# Mutating a minibinder against an HPr family protein

The target is an HPr family phosphocarrier protein from Planctomycetia. Its binding site is mostly helical, with hydrophobic side chains bordered by charged ones. The binder is a helical miniprotein of 72 residues.

Target sequence: MVSGDAYQEDEVPGQVKGGDMARRSETRKVTVAHAPGLHARPCLAIVNTVRRFQSEVTICNGDKVANAAEILEIMSLGVPQGTEVTLHAKGPDALEAIDTLEKLFVDNFGFES

Starting binder: SEQEAREEGMIHEKLLAFAARLRKKPGATKAEIRREFREFFERVAAKLESPEVIEVFRQQVRLALEGFLAAQ

The two are predicted to dock like this:
Amino acid sequence: MVSGDAYQEDEVPGQVKGGDMARRSETRKVTVAHAPGLHARPCLAIVNTVRRFQSEVTICNGDKVANAAEILEIMSLGVPQGTEVTLHAKGPDALEAIDTLEKLFVDNFGFES
Amino acid sequence: SEQEAREEGMIHEKLLAFAARLRKKPGATKAEIRREFREFFERVAAKLESPEVIEVFRQQVRLALEGFLAAQ
């Protein structure tokens, strides 16, 4: 039994849910479907998108991890076409950030296939 | 195009190599770092034929410079 008044479940310590925005954590797998992979334009789009959010976002390609706000780190991942990468977002707007980034990958970074 | 894909690969590799070399130069002022990035951009852009790739490269170099200066 939680204490019987004023408590919101989103404020319960030790539970991840809406009461502590800094504890929001989202993970999503996305695929780079369009050739030529995570080259110049996709990297630009990712950085520009991530910079609009308060959450820290990382991109993982196997053992390689990049801060998605840093263009040189994303470029260093070496992600070719057809590669599935994992997005991690942590922060107050993590869900919105990761949804927006997923849409960017799904929309093929604005490229025509 | 095939040419643009080739040029995009070239700017990708050259920017990574340039940033790695510049990180090895301790004690550079922000003005010196900005000059190094401008000269690098001009050198590589002179080898590019696609105006679209040149503009992408310009934006990449700008973002890389911002990240480099913030890490000082």

The binder's first helix meets target Arg41, Leu72, Met75 and Ser76, while its third meets Ala40, Arg41, Leu44, Val47, Arg51, Ile71 and Leu72. All structures and binding effects here are computed, and would need experiments to confirm them.

Each step mutates the working design, meaning the best binder so far, and is judged against it. Only improvements are kept.

## Step 1: A64Q

Would the A64Q variant outcompete the working design for the target?

Prediction: No, it would plausibly lose by a wide margin. Binder Ala64 rests against target Leu72, and with glutamine no reliable bound arrangement emerges. The longer side chain may not fit.

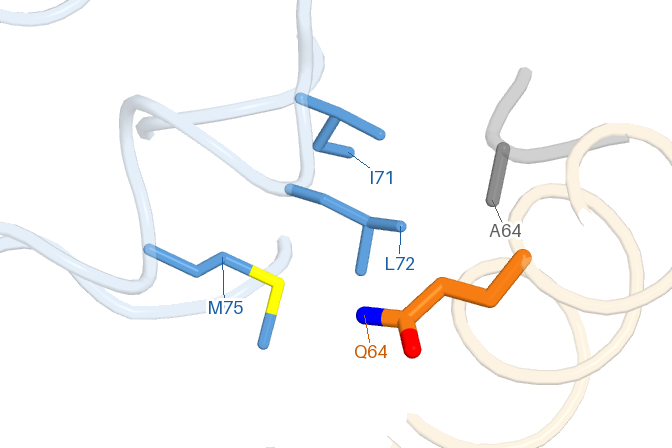
A64Q near target Ile71, Leu72 and Met75, with the old side chain gray, the new one orange and target residues blue. Throughout, dashed lines are the polar contacts of just the one model drawn; a bond that most other predictions lack is treated as absent in the text.

## Step 2: G67N

Does G67N raise binding?

Prediction: It doesn't; computed binding is about flat. Binder Gly67 only grazes target Glu70. Asparagine leans on that residue and hydrogen-bonds to the target's Ile71 backbone, while binder Glu8 picks up target Ala40, all without evident benefit.

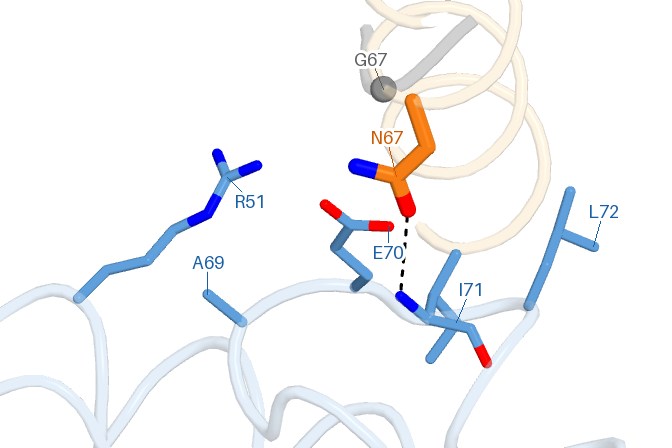
G67N beside target Glu70 and Ile71.

## Step 3: V56F

Is V56F harmful or helpful?

Prediction: Harmful, apparently. Binder Val56 sits against target Ala40 and Arg41. Phenylalanine keeps both and also reaches Leu44, but its ring may be too bulky to settle comfortably.

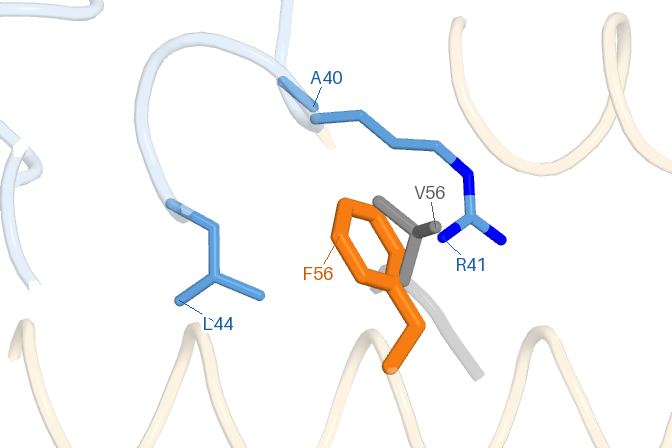
V56F with target Ala40, Arg41 and Leu44.

## Step 4: L16F

Your budget covers only variants that improve binding. Does L16F qualify?

Prediction: It doesn't; modelled binding goes down. Leucine and phenylalanine at binder position 16 both contact target Met75 and Ser76, so the difference may lie in shape, with a branched side chain fitting better than a flat ring.

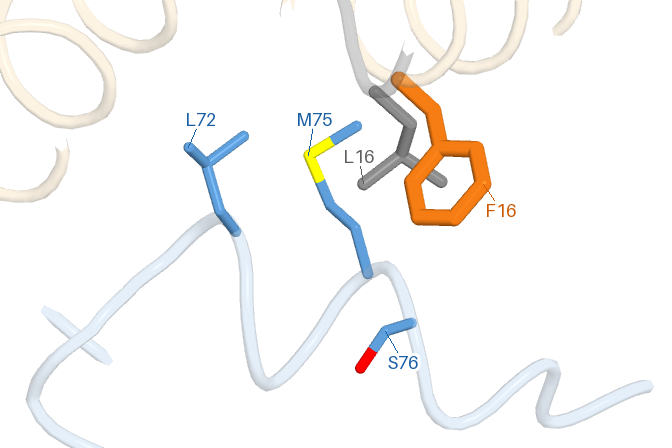
L16F facing target Met75 and Ser76.

## Step 5: A64H

Is A64H likely to hurt the interaction with the target?

Prediction: Yes, it likely hurts badly. Binder Ala64 lies against target Leu72, whereas the histidine variant cannot be placed with confidence. Crowding is again a reasonable guess.

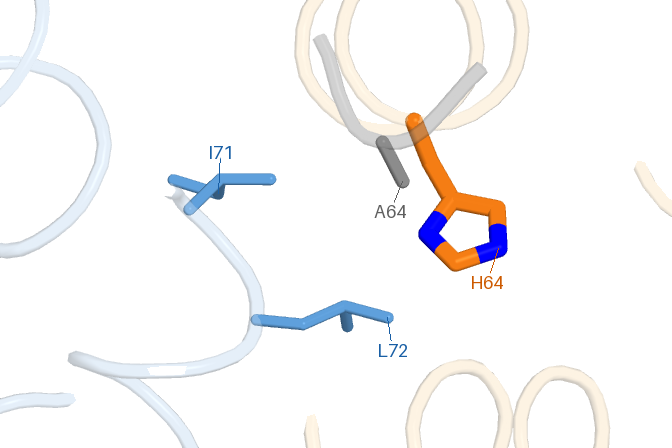
A64H near target Ile71 and Leu72.

## Step 6: E66R

Would the E66R variant beat the working design to the target?

Prediction: Plausibly not; they look evenly matched. Binder Glu66 forms a salt bridge with target Arg51. Arginine puts like charges together instead, and binder Val56 loses touch with target Arg41. The tolerance suggests that this salt bridge contributes little.

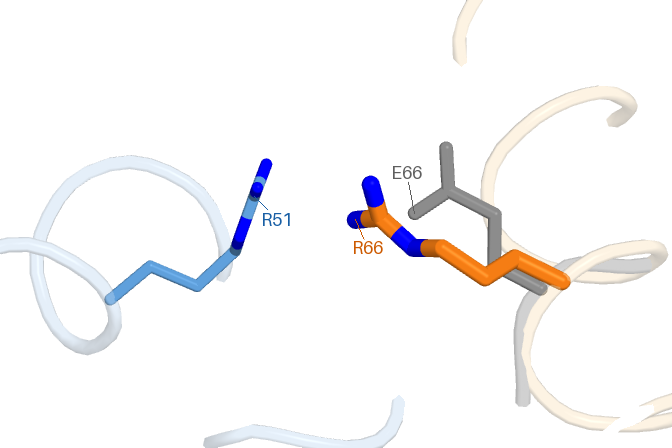
E66R opposite target Arg51.

## Step 7: A64K

Does A64K strengthen binding?

Prediction: It doesn't; it is expected to weaken it greatly. Binder Ala64 contacts target Leu72, but lysine yields no convincing complex. A long, charged side chain probably suits this close hydrophobic contact poorly.

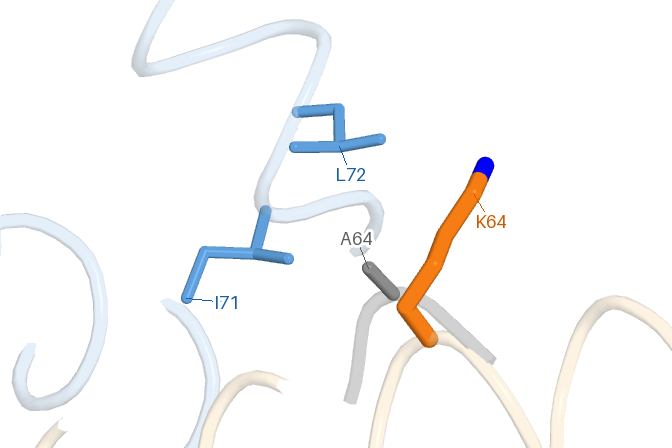
A64K beside target Ile71 and Leu72.

## Step 8: L16Y

Does L16Y help or harm?

Prediction: It harms, apparently. Tyrosine retains binder Leu16's contacts with target Met75 and Ser76, while binder Val56 parts from target Arg41. As with phenylalanine, a ring seems a poorer fit.

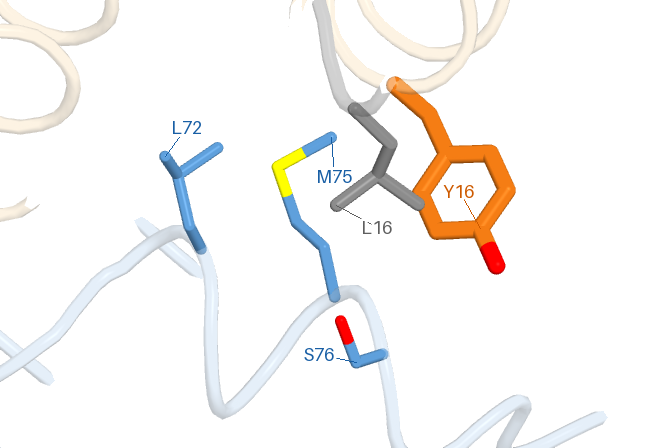
L16Y with target Leu72, Met75 and Ser76.

## Step 9: E52Y

If only improved binders are worth ordering, does E52Y qualify?

Prediction: It doesn't; estimated binding hardly moves. Binder Glu52 just brushes target Arg41. Tyrosine lies against that arginine and hydrogen-bonds to it, and binder Glu8 gains target Ala40. Losing a negative charge near Arg41 may offset these additions.

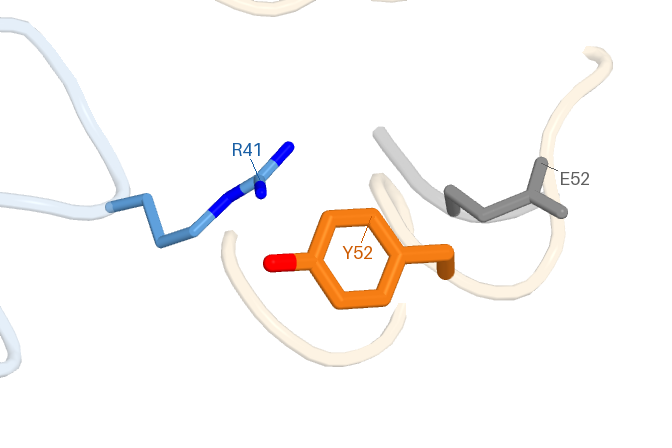
E52Y next to target Arg41.

## Step 10: H12V

Should we expect H12V to hurt the interaction?

Prediction: No, it probably stays about the same. Binder His12 touches target Met75 and hydrogen-bonds to its backbone. Valine gives up the bond but contacts target His39, Ala40 and Met75, and binder Glu8 also reaches Ala40. Broader packing may compensate.

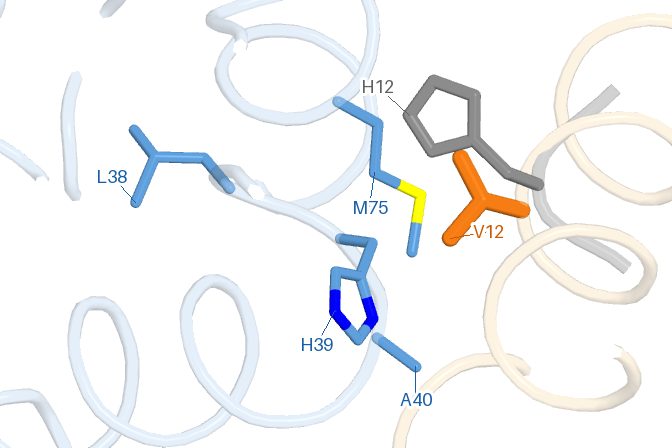
H12V among target His39, Ala40 and Met75.

## Step 11: V56K

Would the V56K variant outcompete the working design?

Prediction: No, it would plausibly fall far behind. Binder Val56 nestles against target Ala40 and Arg41, but the lysine variant has no dependable placement. Extra length and a positive charge beside Arg41 could both be responsible.

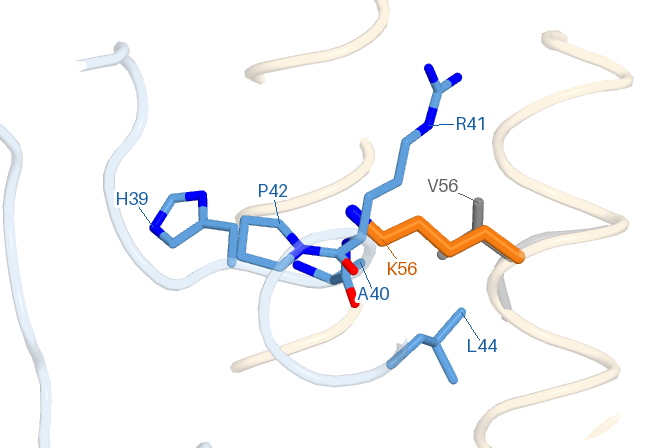
V56K laid onto the earlier design's pose, near target Ala40, Arg41 and Leu44.

## Step 12: A64L

Does A64L raise binding?

Prediction: It doesn't; it lowers computed binding. Leucine touches target Leu72 as alanine does, but binder Leu15 loses its own contact there, although binder Glu8 gains target Ala40. Even a hydrophobic replacement costs something, which points to size as a constraint.

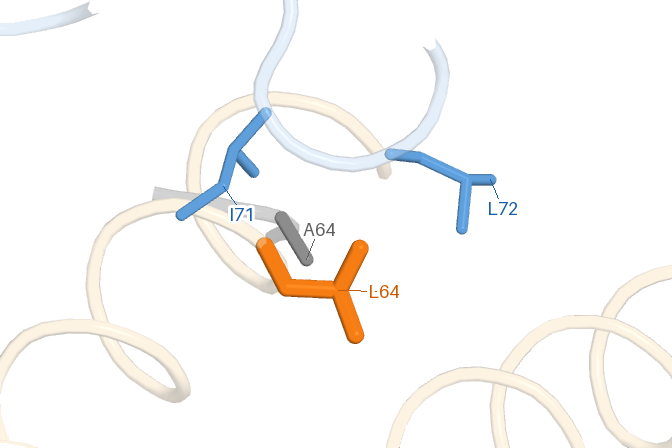
A64L against target Ile71 and Leu72.

## Step 13: Q59H

Is Q59H harmful or helpful?

Prediction: Neither, apparently. Glutamine and histidine at binder position 59 both rest on target Leu44 and seem to serve equally well. Binder Glu8 again picks up target Ala40.

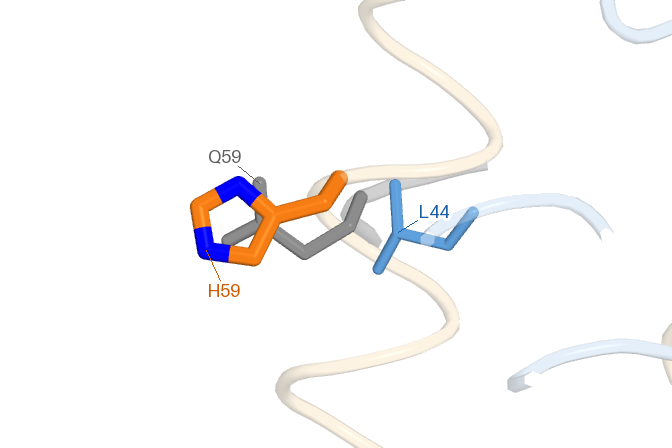
Q59H beside target Leu44.

## Step 14: K47E

With funds only for stronger binders, does K47E make the cut?

Prediction: It does; modelled binding goes up. Binder position 47, on the second helix, has no lasting target contact as either lysine or glutamate. Binder Glu8 gains target Ala40, but that also happens in variants that do not improve, so the contacts leave this result unexplained. A more negative binder might suit the site's arginines at a distance. K47E joins the working design.

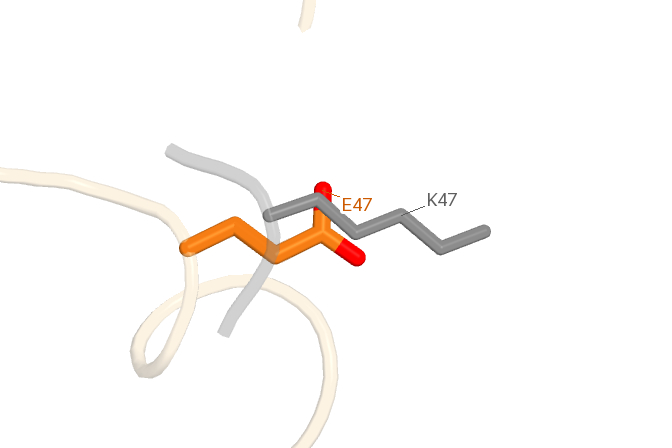
K47E, with no target residue close enough to be drawn.

## Step 15: G67N

With K47E in place, is G67N likely to hurt the interaction?

Prediction: Yes, it likely does. Where binder Gly67 skims target Glu70, asparagine presses against it and hydrogen-bonds to both Glu70 and the Ile71 backbone. These contacts do not explain the decline. The same mutation is neutral in step 2, so its effect may depend on the rest of the sequence.

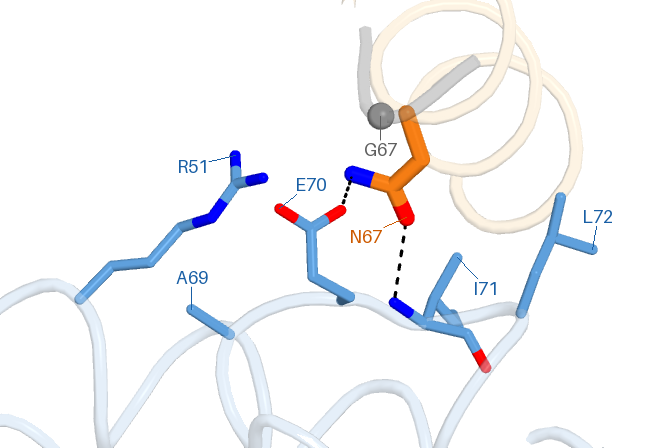
G67N with target Arg51, Glu70 and Ile71.

## Step 16: E4Q

Would the E4Q variant win the target from the working design?

Prediction: Plausibly not; the two look level. Binder Glu4 has only a marginal contact with target Arg41, and glutamine makes no persistent contact, so there is probably little to lose.

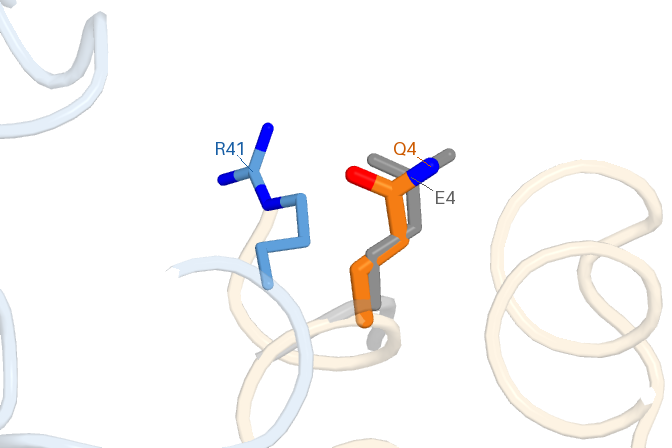
E4Q and target Arg41.

## Step 17: L16Q

Does L16Q increase binding?

Prediction: It doesn't; predicted binding falls. Binder Leu16 covers target Met75 and Ser76. Glutamine keeps Met75 and hydrogen-bonds to its backbone, but loses Ser76. The polar bond seems a poor exchange for leucine's nonpolar fit.

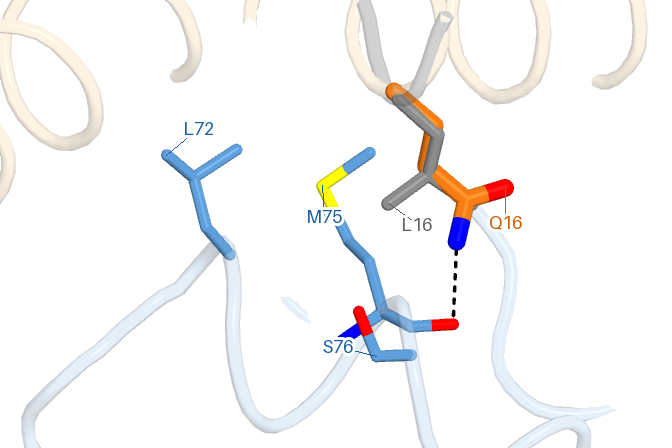
L16Q near target Met75 and Ser76.

## Step 18: A64Y

Is A64Y helpful or harmful?

Prediction: Very harmful, apparently. Tyrosine preserves alanine's contact with target Leu72, but binder Leu63 loses target Ile71 and binder Glu8 loses target Ala40. The large ring may wedge the surfaces apart.

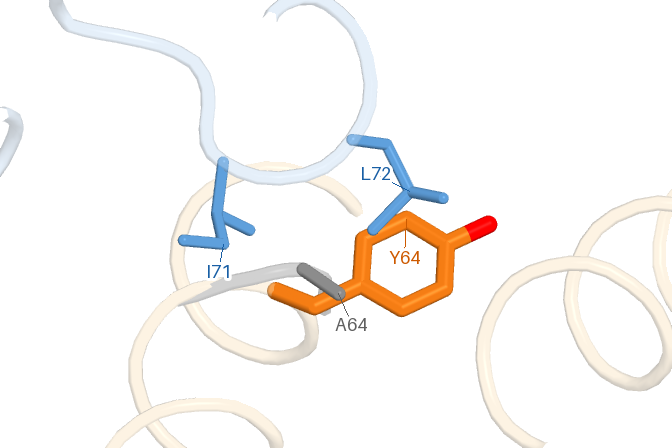
A64Y facing target Ile71 and Leu72.

## Step 19: Q60L

You can afford only variants that bind better. Does Q60L qualify?

Prediction: It qualifies; expected binding rises. In the working design, binder Gln60 contacts target Ala40 and Ile71 and hydrogen-bonds to the Ala40 backbone. Leucine keeps both neighbors without the bond. This hydrophobic patch probably prefers a nonpolar side chain, which avoids the cost of stripping water from an amide. Q60L is kept.

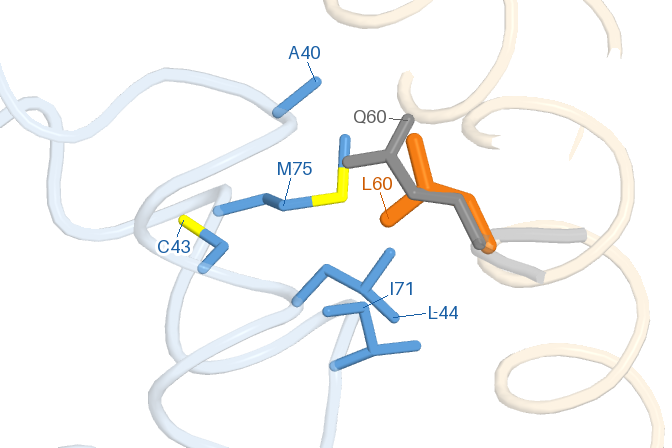
Q60L among target Ala40, Cys43, Leu44, Ile71 and Met75.

## The design with K47E and Q60L

The best design overall carries K47E and Q60L and is predicted to bind far better than the starting one.

Final binder: SEQEAREEGMIHEKLLAFAARLRKKPGATKAEIRREFREFFERVAAELESPEVIEVFRQLVRLALEGFLAAQ

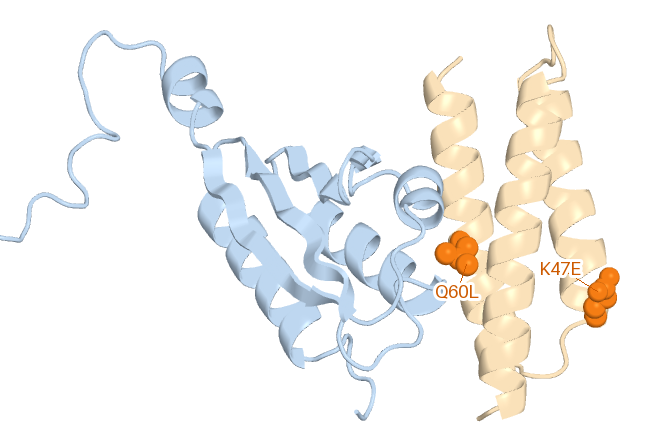
The final complex, with the target pale blue, the binder pale orange and the K47E and Q60L side chains as orange spheres.

## What this target wants from a binder

The predictions favor a closely fitted nonpolar center. Binder Leu15, Leu16 and Ala19 together cover target Leu72, Met75 and Ser76. Binder Leu60 and Leu63 span target Ala40, Val47 and Ile71, while binder Ala64 and Phe68 also meet target Leu72. Of these binder positions, only 16, 60 and 64 are tested by mutation.

Among the residues tried, the predictions prefer leucine at binder positions 16 and 60, compact valine at 56 and little alanine at 64. They also favor glutamate at 47, away from the interface, and alongside it glycine at 67. Binder positions 4, 12, 52, 59 and 66 each tolerate the one replacement tried.

They argue against enlarging binder Ala64, putting lysine or phenylalanine at 56, or placing an aromatic ring or glutamine at 16. An added hydrogen bond is not enough to improve predicted binding in any of these steps, and side-chain size and hydrophobic fit appear to matter more.